Client: What is the target, and how does the starting design sit on it?

Consultant: The target is a type II toxin-antitoxin system toxin of the death-on-curing family, from Alphaproteobacteria, possibly one domain of it. Every structure and outcome here is a computed prediction, not an assay result.

Client: Its sequence is: MPTSRRHYRVTVADALKAHAQAREFGGRPGLRDAGLLESALGRPYVGYYHSIAAKGAALVESLIGNHAFIDANKRVGTLLLIQLIERSNWTLPASDDELGDMILAVARGDWRYDDLVPWLAARIRRP

The starting design, a 64-residue minibinder, is: MSEEEDEEDEEDEEDEKEDAELREFLRLLSIARKESGGKITFDAIQRNLVRFKAQQADEEDEED

A model of the two together, with the target as the first chain:
Amino acid sequence: MPTSRRHYRVTVADALKAHAQAREFGGRPGLRDAGLLESALGRPYVGYYHSIAAKGAALVESLIGNHAFIDANKRVGTLLLIQLIERSNWTLPASDDELGDMILAVARGDWRYDDLVPWLAARIRRP
Amino acid sequence: MSEEEDEEDEEDEEDEKEDAELREFLRLLSIARKESGGKITFDAIQRNLVRFKAQQADEEDEED
């Protein structure tokens, strides 16, 4: 089976839909800065990030760190990371505890891109 | 009266609320993933969110 070299590109429309879904669990509406959102969504595709794990790490670090929405940035980061991975024909079979610990570590600034790549690479699998 | 204490209380309350919202969201996402055979889509997430909200309402208004 040939290996796909394309990874799904998460769009602004995807992010807005994910934010609406995430807000079902609470949080104020509002996109604080559309430029910060576009920057986070574009980061994986600047030509540096080649593996799905590298793209996922770049995406989730920037979504959470840029804080483009008023609320629910952590939940949006989680949803879009999963969307990127699964629409690229991979899976991320992490438990909710593992996901929560990772997302909170990123939000606290304890984990950066270099921490995220090996975490994702160890867990990302073919479907 | 301390302005800093009032601001810290608001920030702590918002942080605790957002962390709790994240944990609940992840719990429901895990259930949705399990019900979808380990694969998550936006449609599957929507169906499970609607279902879980309806279940919570039913538990409060247990009537037939």
């Amino acid at each position: 089976m040939p290996t796909s070299r394309r990874h799904y590109r998460v769009t602004v429309a995807d992010a807005l839909k994910a934010h609406a879904q995430a807000r079902e669990f609470g949080g104020r509406p509002g996109l604080r800065d559309a430029g910060l959102l576009e920057s986070a969504l574009g980061r994986p595709y600047v030509g540096y990030y080649h593996s799905i794990a590298a793209k996922g790490a770049a995406l989730v670090e920037s979504l959470i760190g840029n804080h483009a929405f008023i609320d629910a940035n952590k939940r949006v980061g989680t949803l879009l990371l999963i969307q990127l991975i699964e629409r690229s024909n991979w899976t991320l079979p992490a438990s909710d505890d593992e996901l929560g610990d990772m997302i909170l570590a990123v939000a606290r600034g304890d984990w950066r891109y270099d921490d995220l790549v090996p975490w994702l690479a160890a867990r990302i699998r073919r479907p | 009266m301390s302005e800093e204490e009032d601001e810290e209380d608001e920030e702590d309350e918002e942080d605790e609320k957002e962390d709790a919202e994240l944990r609940e969201f992840l719990r429901l996402l895990s259930i949705a993933r399990k019900e979808s055979g380990g694969k998550i889509t936006f449609d599957a997430i929507q169906r499970n969110l609607v279902r879980f909200k309806a279940q919570q309402a039913d538990e409060e208004d247990e009537e037939d």

Consultant: The binder's first helix lays L22, F25, L26 and L28 against a largely hydrophobic surface that includes target F25, L79, L99, I103 and L104. Nearby, binder E18 and D19 form salt bridges with target K74, binder E21 with target R75, and binder R23 with target D101. A loop touches target I82 and E86, and the second helix meets the target around Q21, E24, F25 and Q83. Mutations always refer to the binder, and each mutant is compared with the parent sequence, the best design so far.

Client: Binder L49, in the second helix, rests against target F25. What happens to binding with L49M?

Consultant: It probably stays level, so the parent sequence stands. Methionine keeps that contact and also reaches target E24. One flexible hydrophobic side chain seems about as good as the other here.

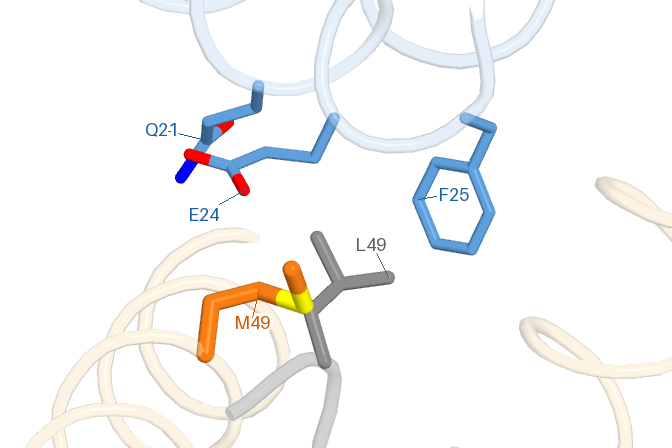
L49M beside target Q21, E24 and F25, with the old side chain gray, the new one orange and target residues blue. Here and below, any dashes link polar atoms that lie close in one sampled model; a bond that most other predictions lack is treated as absent in the text.

Client: In the loop, binder I40 contacts target I82 and makes a backbone hydrogen bond to target E86, which binder T41 grazes. Does the I40Q, T41S mutant hold on as well?

Consultant: Yes, and it is predicted to do even better, becoming the parent sequence. Neither new residue touches the target steadily, but binder R33 and F42 now reach target I82, and binder F42 also meets target L79. A more polar loop may let its neighbours settle differently, though neither mutation can be credited alone.

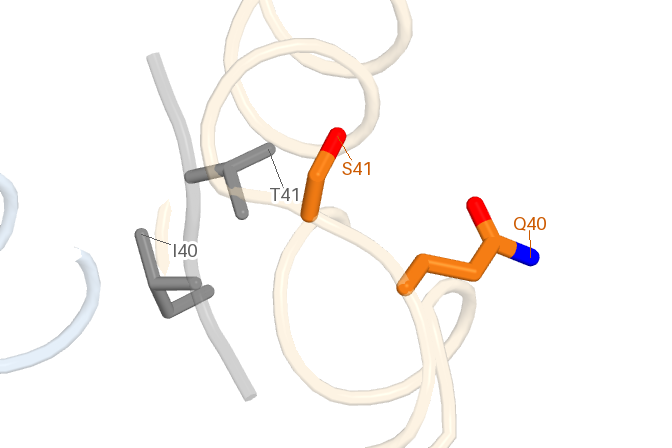
I40Q and T41S, with the old binder laid onto the new pose and no target residue near enough to draw.

Client: Binder L26, in the first helix, lies against target T78, D96 and L99, and binder K53, in the second, against target E24 and F25. Does L26N with K53W favour binding?

Consultant: The prediction is that it disfavours binding. Tryptophan keeps lysine's partners and adds a hydrogen bond to the backbone of target E24, while asparagine retains only target D96. Losing leucine's hydrophobic packing is the likelier cause, though the pair isn't separated.

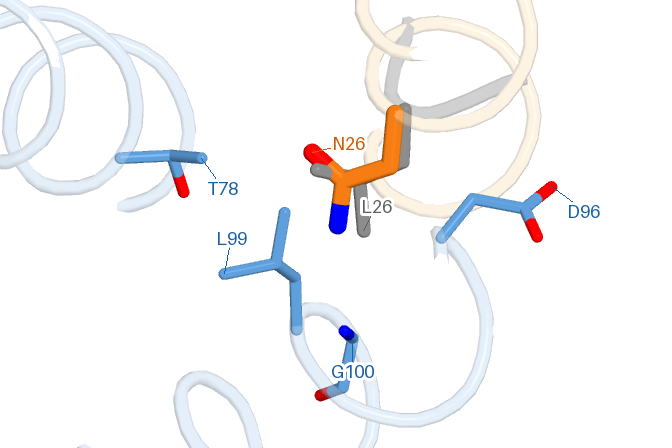
L26N with target T78, D96, L99 and G100.

Client: Binder E18, in the first helix, forms a salt bridge with target K74. What does E18S do?

Consultant: Binding probably deteriorates. Serine still hydrogen bonds to target K74, but a short, neutral side chain presumably cannot replace the attraction between opposite charges.

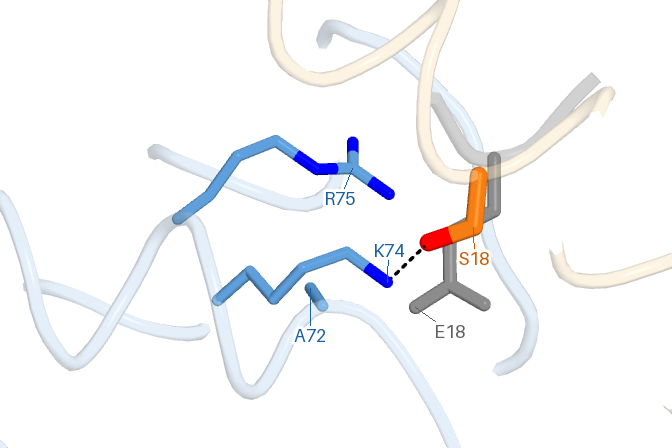
E18S with target A72, K74 and R75.

Client: In the second helix, binder Q46 hydrogen bonds to target Q21, and binder K53 leans on target E24 and F25. Does the Q46L, K53R mutant hold on as well?

Consultant: No, it is expected to hold on less well. Leucine touches target Q21 and L79 but cannot make the hydrogen bond. Arginine stays on target F25 and bonds to the backbone of target E24. The lost glutamine bond may matter, but either mutation could be responsible.

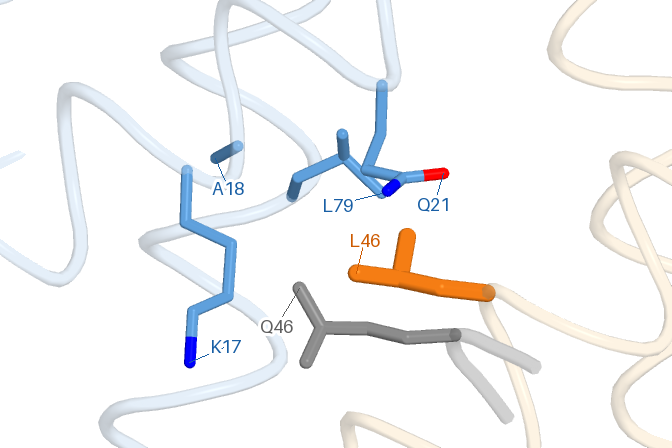
Q46L with target K17, A18, Q21 and L79.

Client: Binder F25, in the first helix, nestles among target F25, R75, T78 and L79. Is F25K favourable or unfavourable?

Consultant: It is predicted to be strongly unfavourable, and no reliable bound arrangement emerges. Lysine would put a positive charge into a mostly hydrophobic pocket beside target R75, which plausibly undermines the centre of the interface.

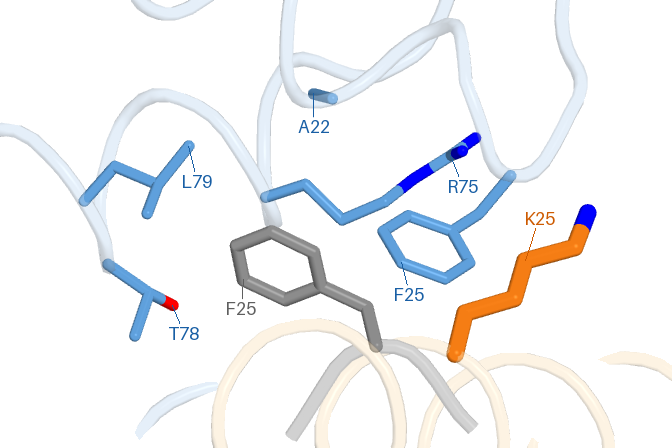
F25K with target A22, F25, R75, T78 and L79.

Client: Binder R23, in the first helix, touches target G100 and pairs with target D101. Binder F42, in the second, covers target L79, I82 and Q83. What happens with R23K and F42L?

Consultant: Binding probably weakens. Lysine makes no lasting contact, and leucine keeps only target Q83. Both replacements seem to lack the reach of the originals, so the blame could fall on either.

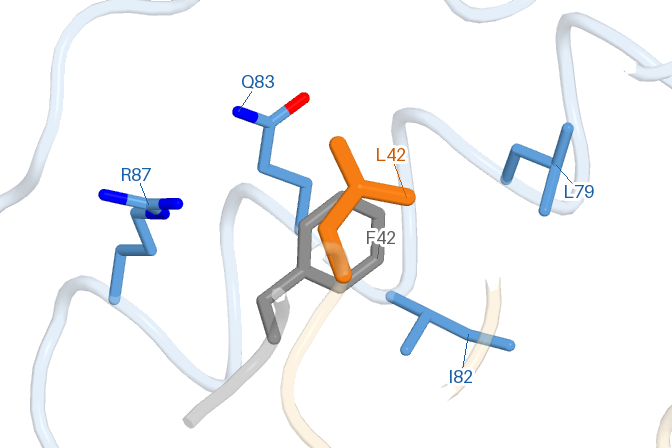
F42L with target L79, I82, Q83 and R87.

Client: In the second helix, binder V50 touches target Q21, and binder K53 touches target E24 and F25. Does the V50W, K53I mutant hold on as well?

Consultant: Yes, just as well in the predictions, so the parent sequence stays. Tryptophan spreads across target Q21 and E24, and isoleucine keeps both of lysine's partners. This edge seems to accept extra bulk without rewarding it.

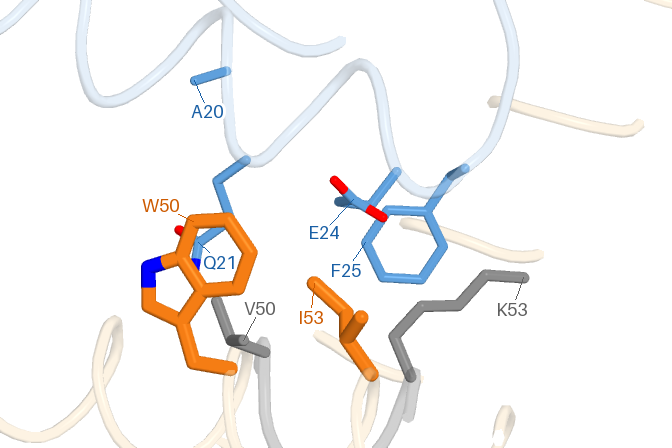
V50W and K53I with target A20, Q21, E24 and F25.

Client: Binder D43, in the second helix, forms a salt bridge with target R87. Does D43N help or hinder binding?

Consultant: It is predicted to hinder it. Asparagine has no steady partner on the target. Since it is nearly the same shape as aspartate, the missing negative charge is the likely reason.

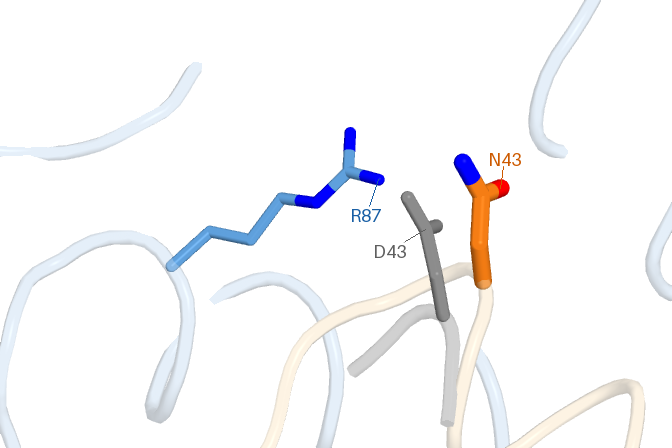
D43N with target R87.

Client: What happens with E18Q and K53E, given that binder E18 pairs with target K74 and binder K53 lies against target E24 and F25?

Consultant: Binding probably deteriorates. Glutamine reduces the salt bridge to a hydrogen bond, as serine did. The new glutamate leaves target F25 and sits near the like charge of target E24. Both look electrostatically unfavourable, though their shares are unknown.

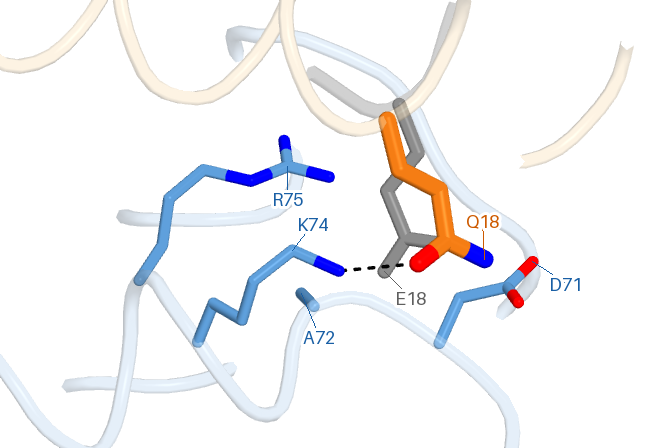
E18Q with target D71, A72, K74 and R75.

Client: Binder R23 pairs with target D101, and binder D43 with target R87. Does the R23K, D43L mutant hold on as well?

Consultant: No, the modelled hold is weaker. Both salt bridges vanish: lysine only brushes target L104, and leucine finds no consistent partner. That fits the result for D43N, so it doesn't establish what R23K costs by itself.

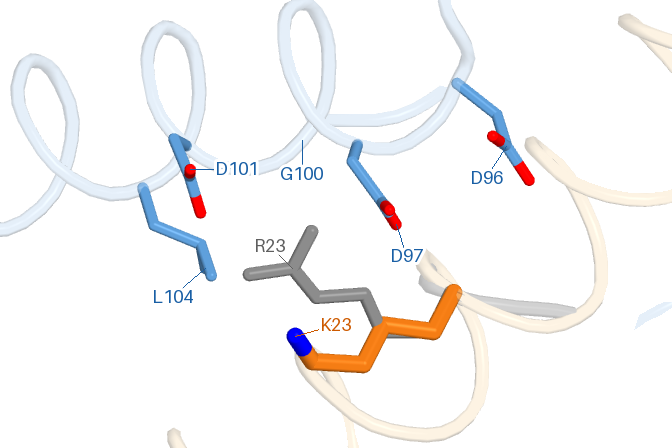
R23K with target D96, D97, G100, D101 and L104.

Client: Binder F42 sits over target L79, I82 and Q83. Does F42M alone favour binding?

Consultant: It is expected to disfavour binding. Methionine keeps target L79 and Q83 but misses target I82, and the neighbouring binder D43 loses its salt bridge to target R87. A slender chain apparently covers this patch less well than a broad ring.

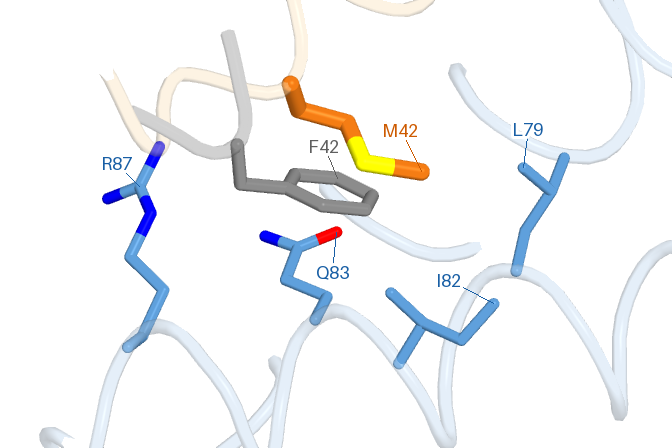
F42M with target L79, I82, Q83 and R87.

Client: And what happens when that same phenylalanine, on target L79, I82 and Q83, is changed by F42S?

Consultant: Binding probably declines. Serine touches target Q83 and makes a backbone hydrogen bond to target E86, but loses both hydrophobic partners. Every replacement here has given up target I82, suggesting that the ring's coverage is what counts.

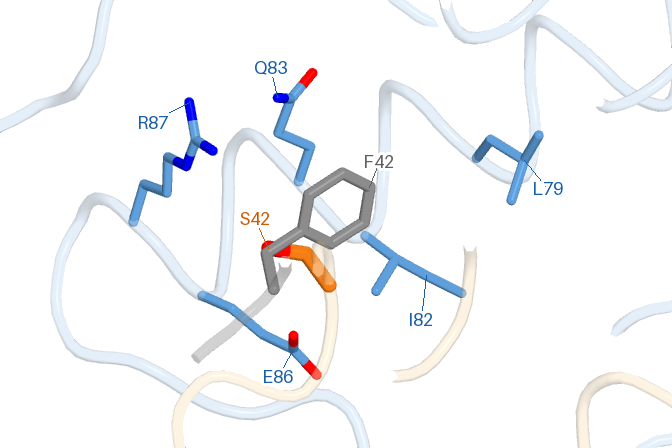
F42S with target L79, I82, Q83, E86 and R87.

Client: Binder R33, in the first helix, lies against target I82 and hydrogen bonds to the backbone of target L92. Does the R33M mutant hold on as well?

Consultant: Yes, and the predicted hold is even better, making this the parent sequence. Methionine stays on target I82 without the hydrogen bond. No new contact explains the gain, but an uncharged side chain may be cheaper to bury beside isoleucine.

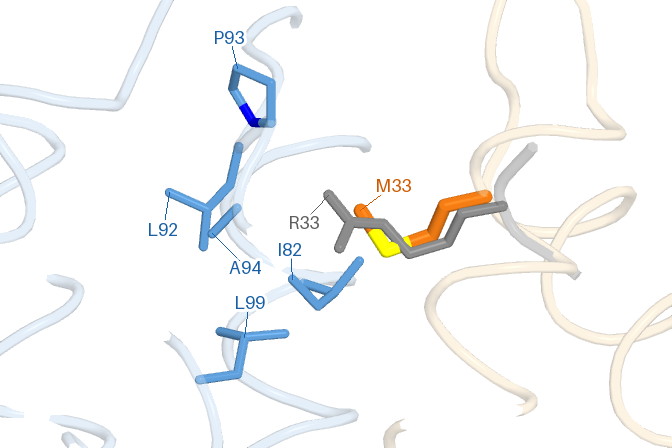
R33M with target I82, L92, P93, A94 and L99.

Client: Binder F25 now contacts target F25, R75 and L79, while binder Q40, in the loop, skims target E86. Is F25K with Q40G favourable or unfavourable?

Consultant: It is strongly unfavourable in the predictions, with no trustworthy placement on the target. F25K alone did the same to the previous parent sequence, so the charge in the pocket is probably explanation enough. The effect of glycine cannot be read from this.

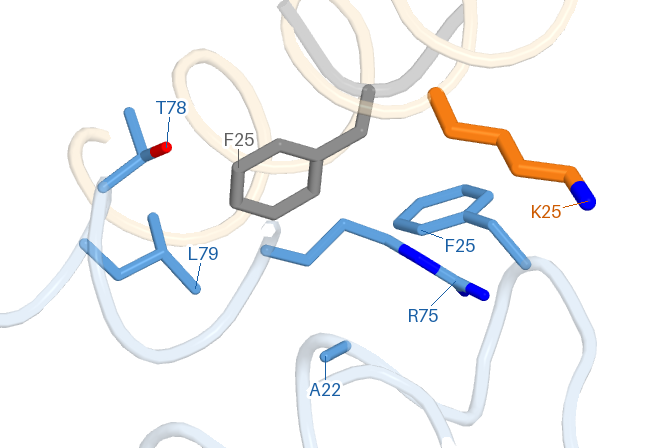
F25K with target A22, F25, R75, T78 and L79.

Client: Binder L29, in the first helix, lightly touches target T78, L79 and I82, and binder V50 touches target Q21. What happens with L29N and V50I?

Consultant: Binding probably deteriorates sharply, and the complex cannot be modelled with confidence. Binder position 50 accepted tryptophan in another pairing, so suspicion falls on L29N, without proof. Despite its light contacts, leucine may complete the hydrophobic core or support the helix, jobs that asparagine does poorly.

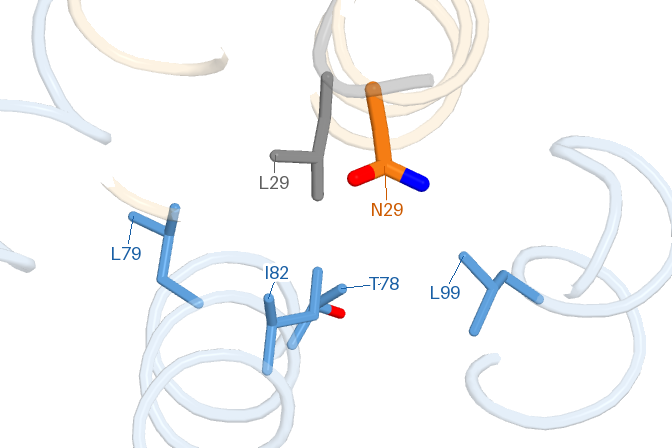
L29N with target T78, L79, I82 and L99.

Client: Binder E21, in the first helix, lies along target F25, G26 and R75, forming a salt bridge with the arginine. Does the E21K mutant hold on as well?

Consultant: Yes, it is predicted to do about as well, and the parent sequence is unchanged. Lysine keeps all that packing despite the like charge of target R75. Binder E18 switches its salt bridge from target K74 to R75, which may compensate.

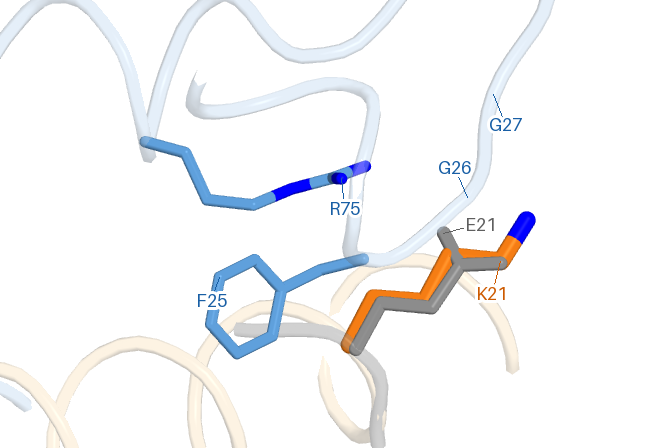
E21K with target F25, G26, G27 and R75.

Client: Binder F25 contacts target F25, R75 and L79, and binder L49 also touches target F25. Does F25M with L49M favour or disfavour binding?

Consultant: It is predicted to favour binding, and both mutations enter the parent sequence. Binder M25 keeps the ring's partners and adds target A22, while binder M49 adds target L79. Flexible, uncharged chains may fit this pocket more closely. L49M alone was neutral in the starting design, which points to F25M or the combination, but F25M is never seen alone.

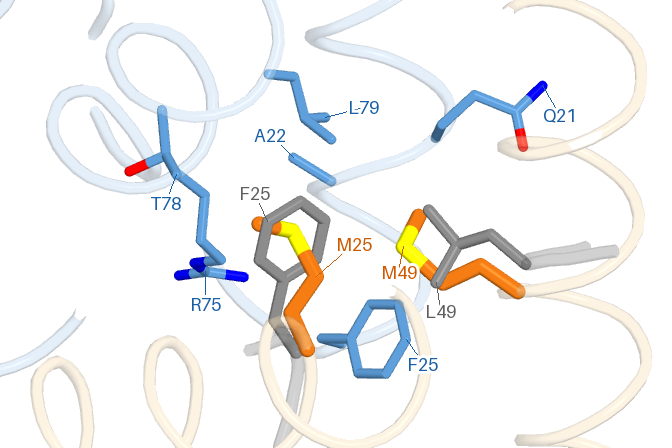
F25M and L49M with target Q21, A22, F25, R75, T78 and L79.

Client: Which design is best overall?

Consultant: That one, carrying F25M, R33M, I40Q, T41S and L49M. Its predicted binding is far better than the starting design's, and its interface is modelled with confidence.

Its sequence is: MSEEEDEEDEEDEEDEKEDAELREMLRLLSIAMKESGGKQSFDAIQRNMVRFKAQQADEEDEED

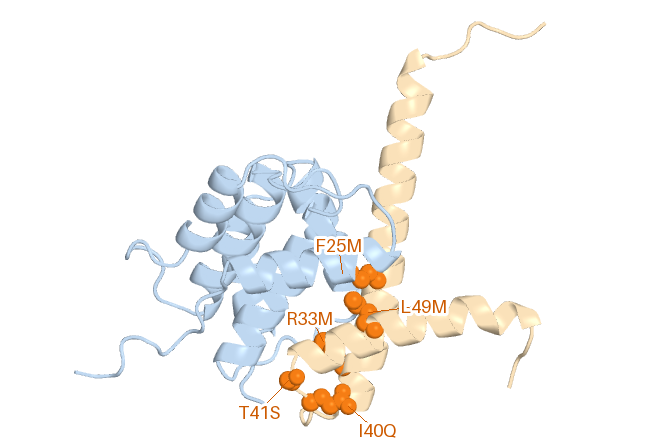
The whole final complex, with the target pale blue, the binder pale orange and side chains that differ from the start as orange spheres.

Client: So what does this target want from a binder?

Consultant: The predictions favour a hydrophobic centre over target F25, L79 and I82. Binder position 25 suits phenylalanine or, alongside binder M49, methionine. Binder position 42 prefers phenylalanine to the smaller residues tried, and position 33 prefers methionine to arginine. Binder L26 and L29 look worth keeping, though the evidence comes from paired mutations.

Around that centre, they favour acidic side chains at binder 18, facing target K74, and binder 43, which pairs with target R87 or, in the final design, target K17. Binder R23, opposite target D101, and binder Q46, opposite target Q21, are best left alone on less direct evidence. The loop does well with polar residues at binder 40 and 41, and binder 21, 49 and 50 allow some variation.

Above all, the predictions argue against lysine at binder 25, and probably asparagine at binder 29. They also discourage shrinking binder F42, neutralising binder E18 or D43 and, more tentatively, placing an acid at binder 53 beside target E24.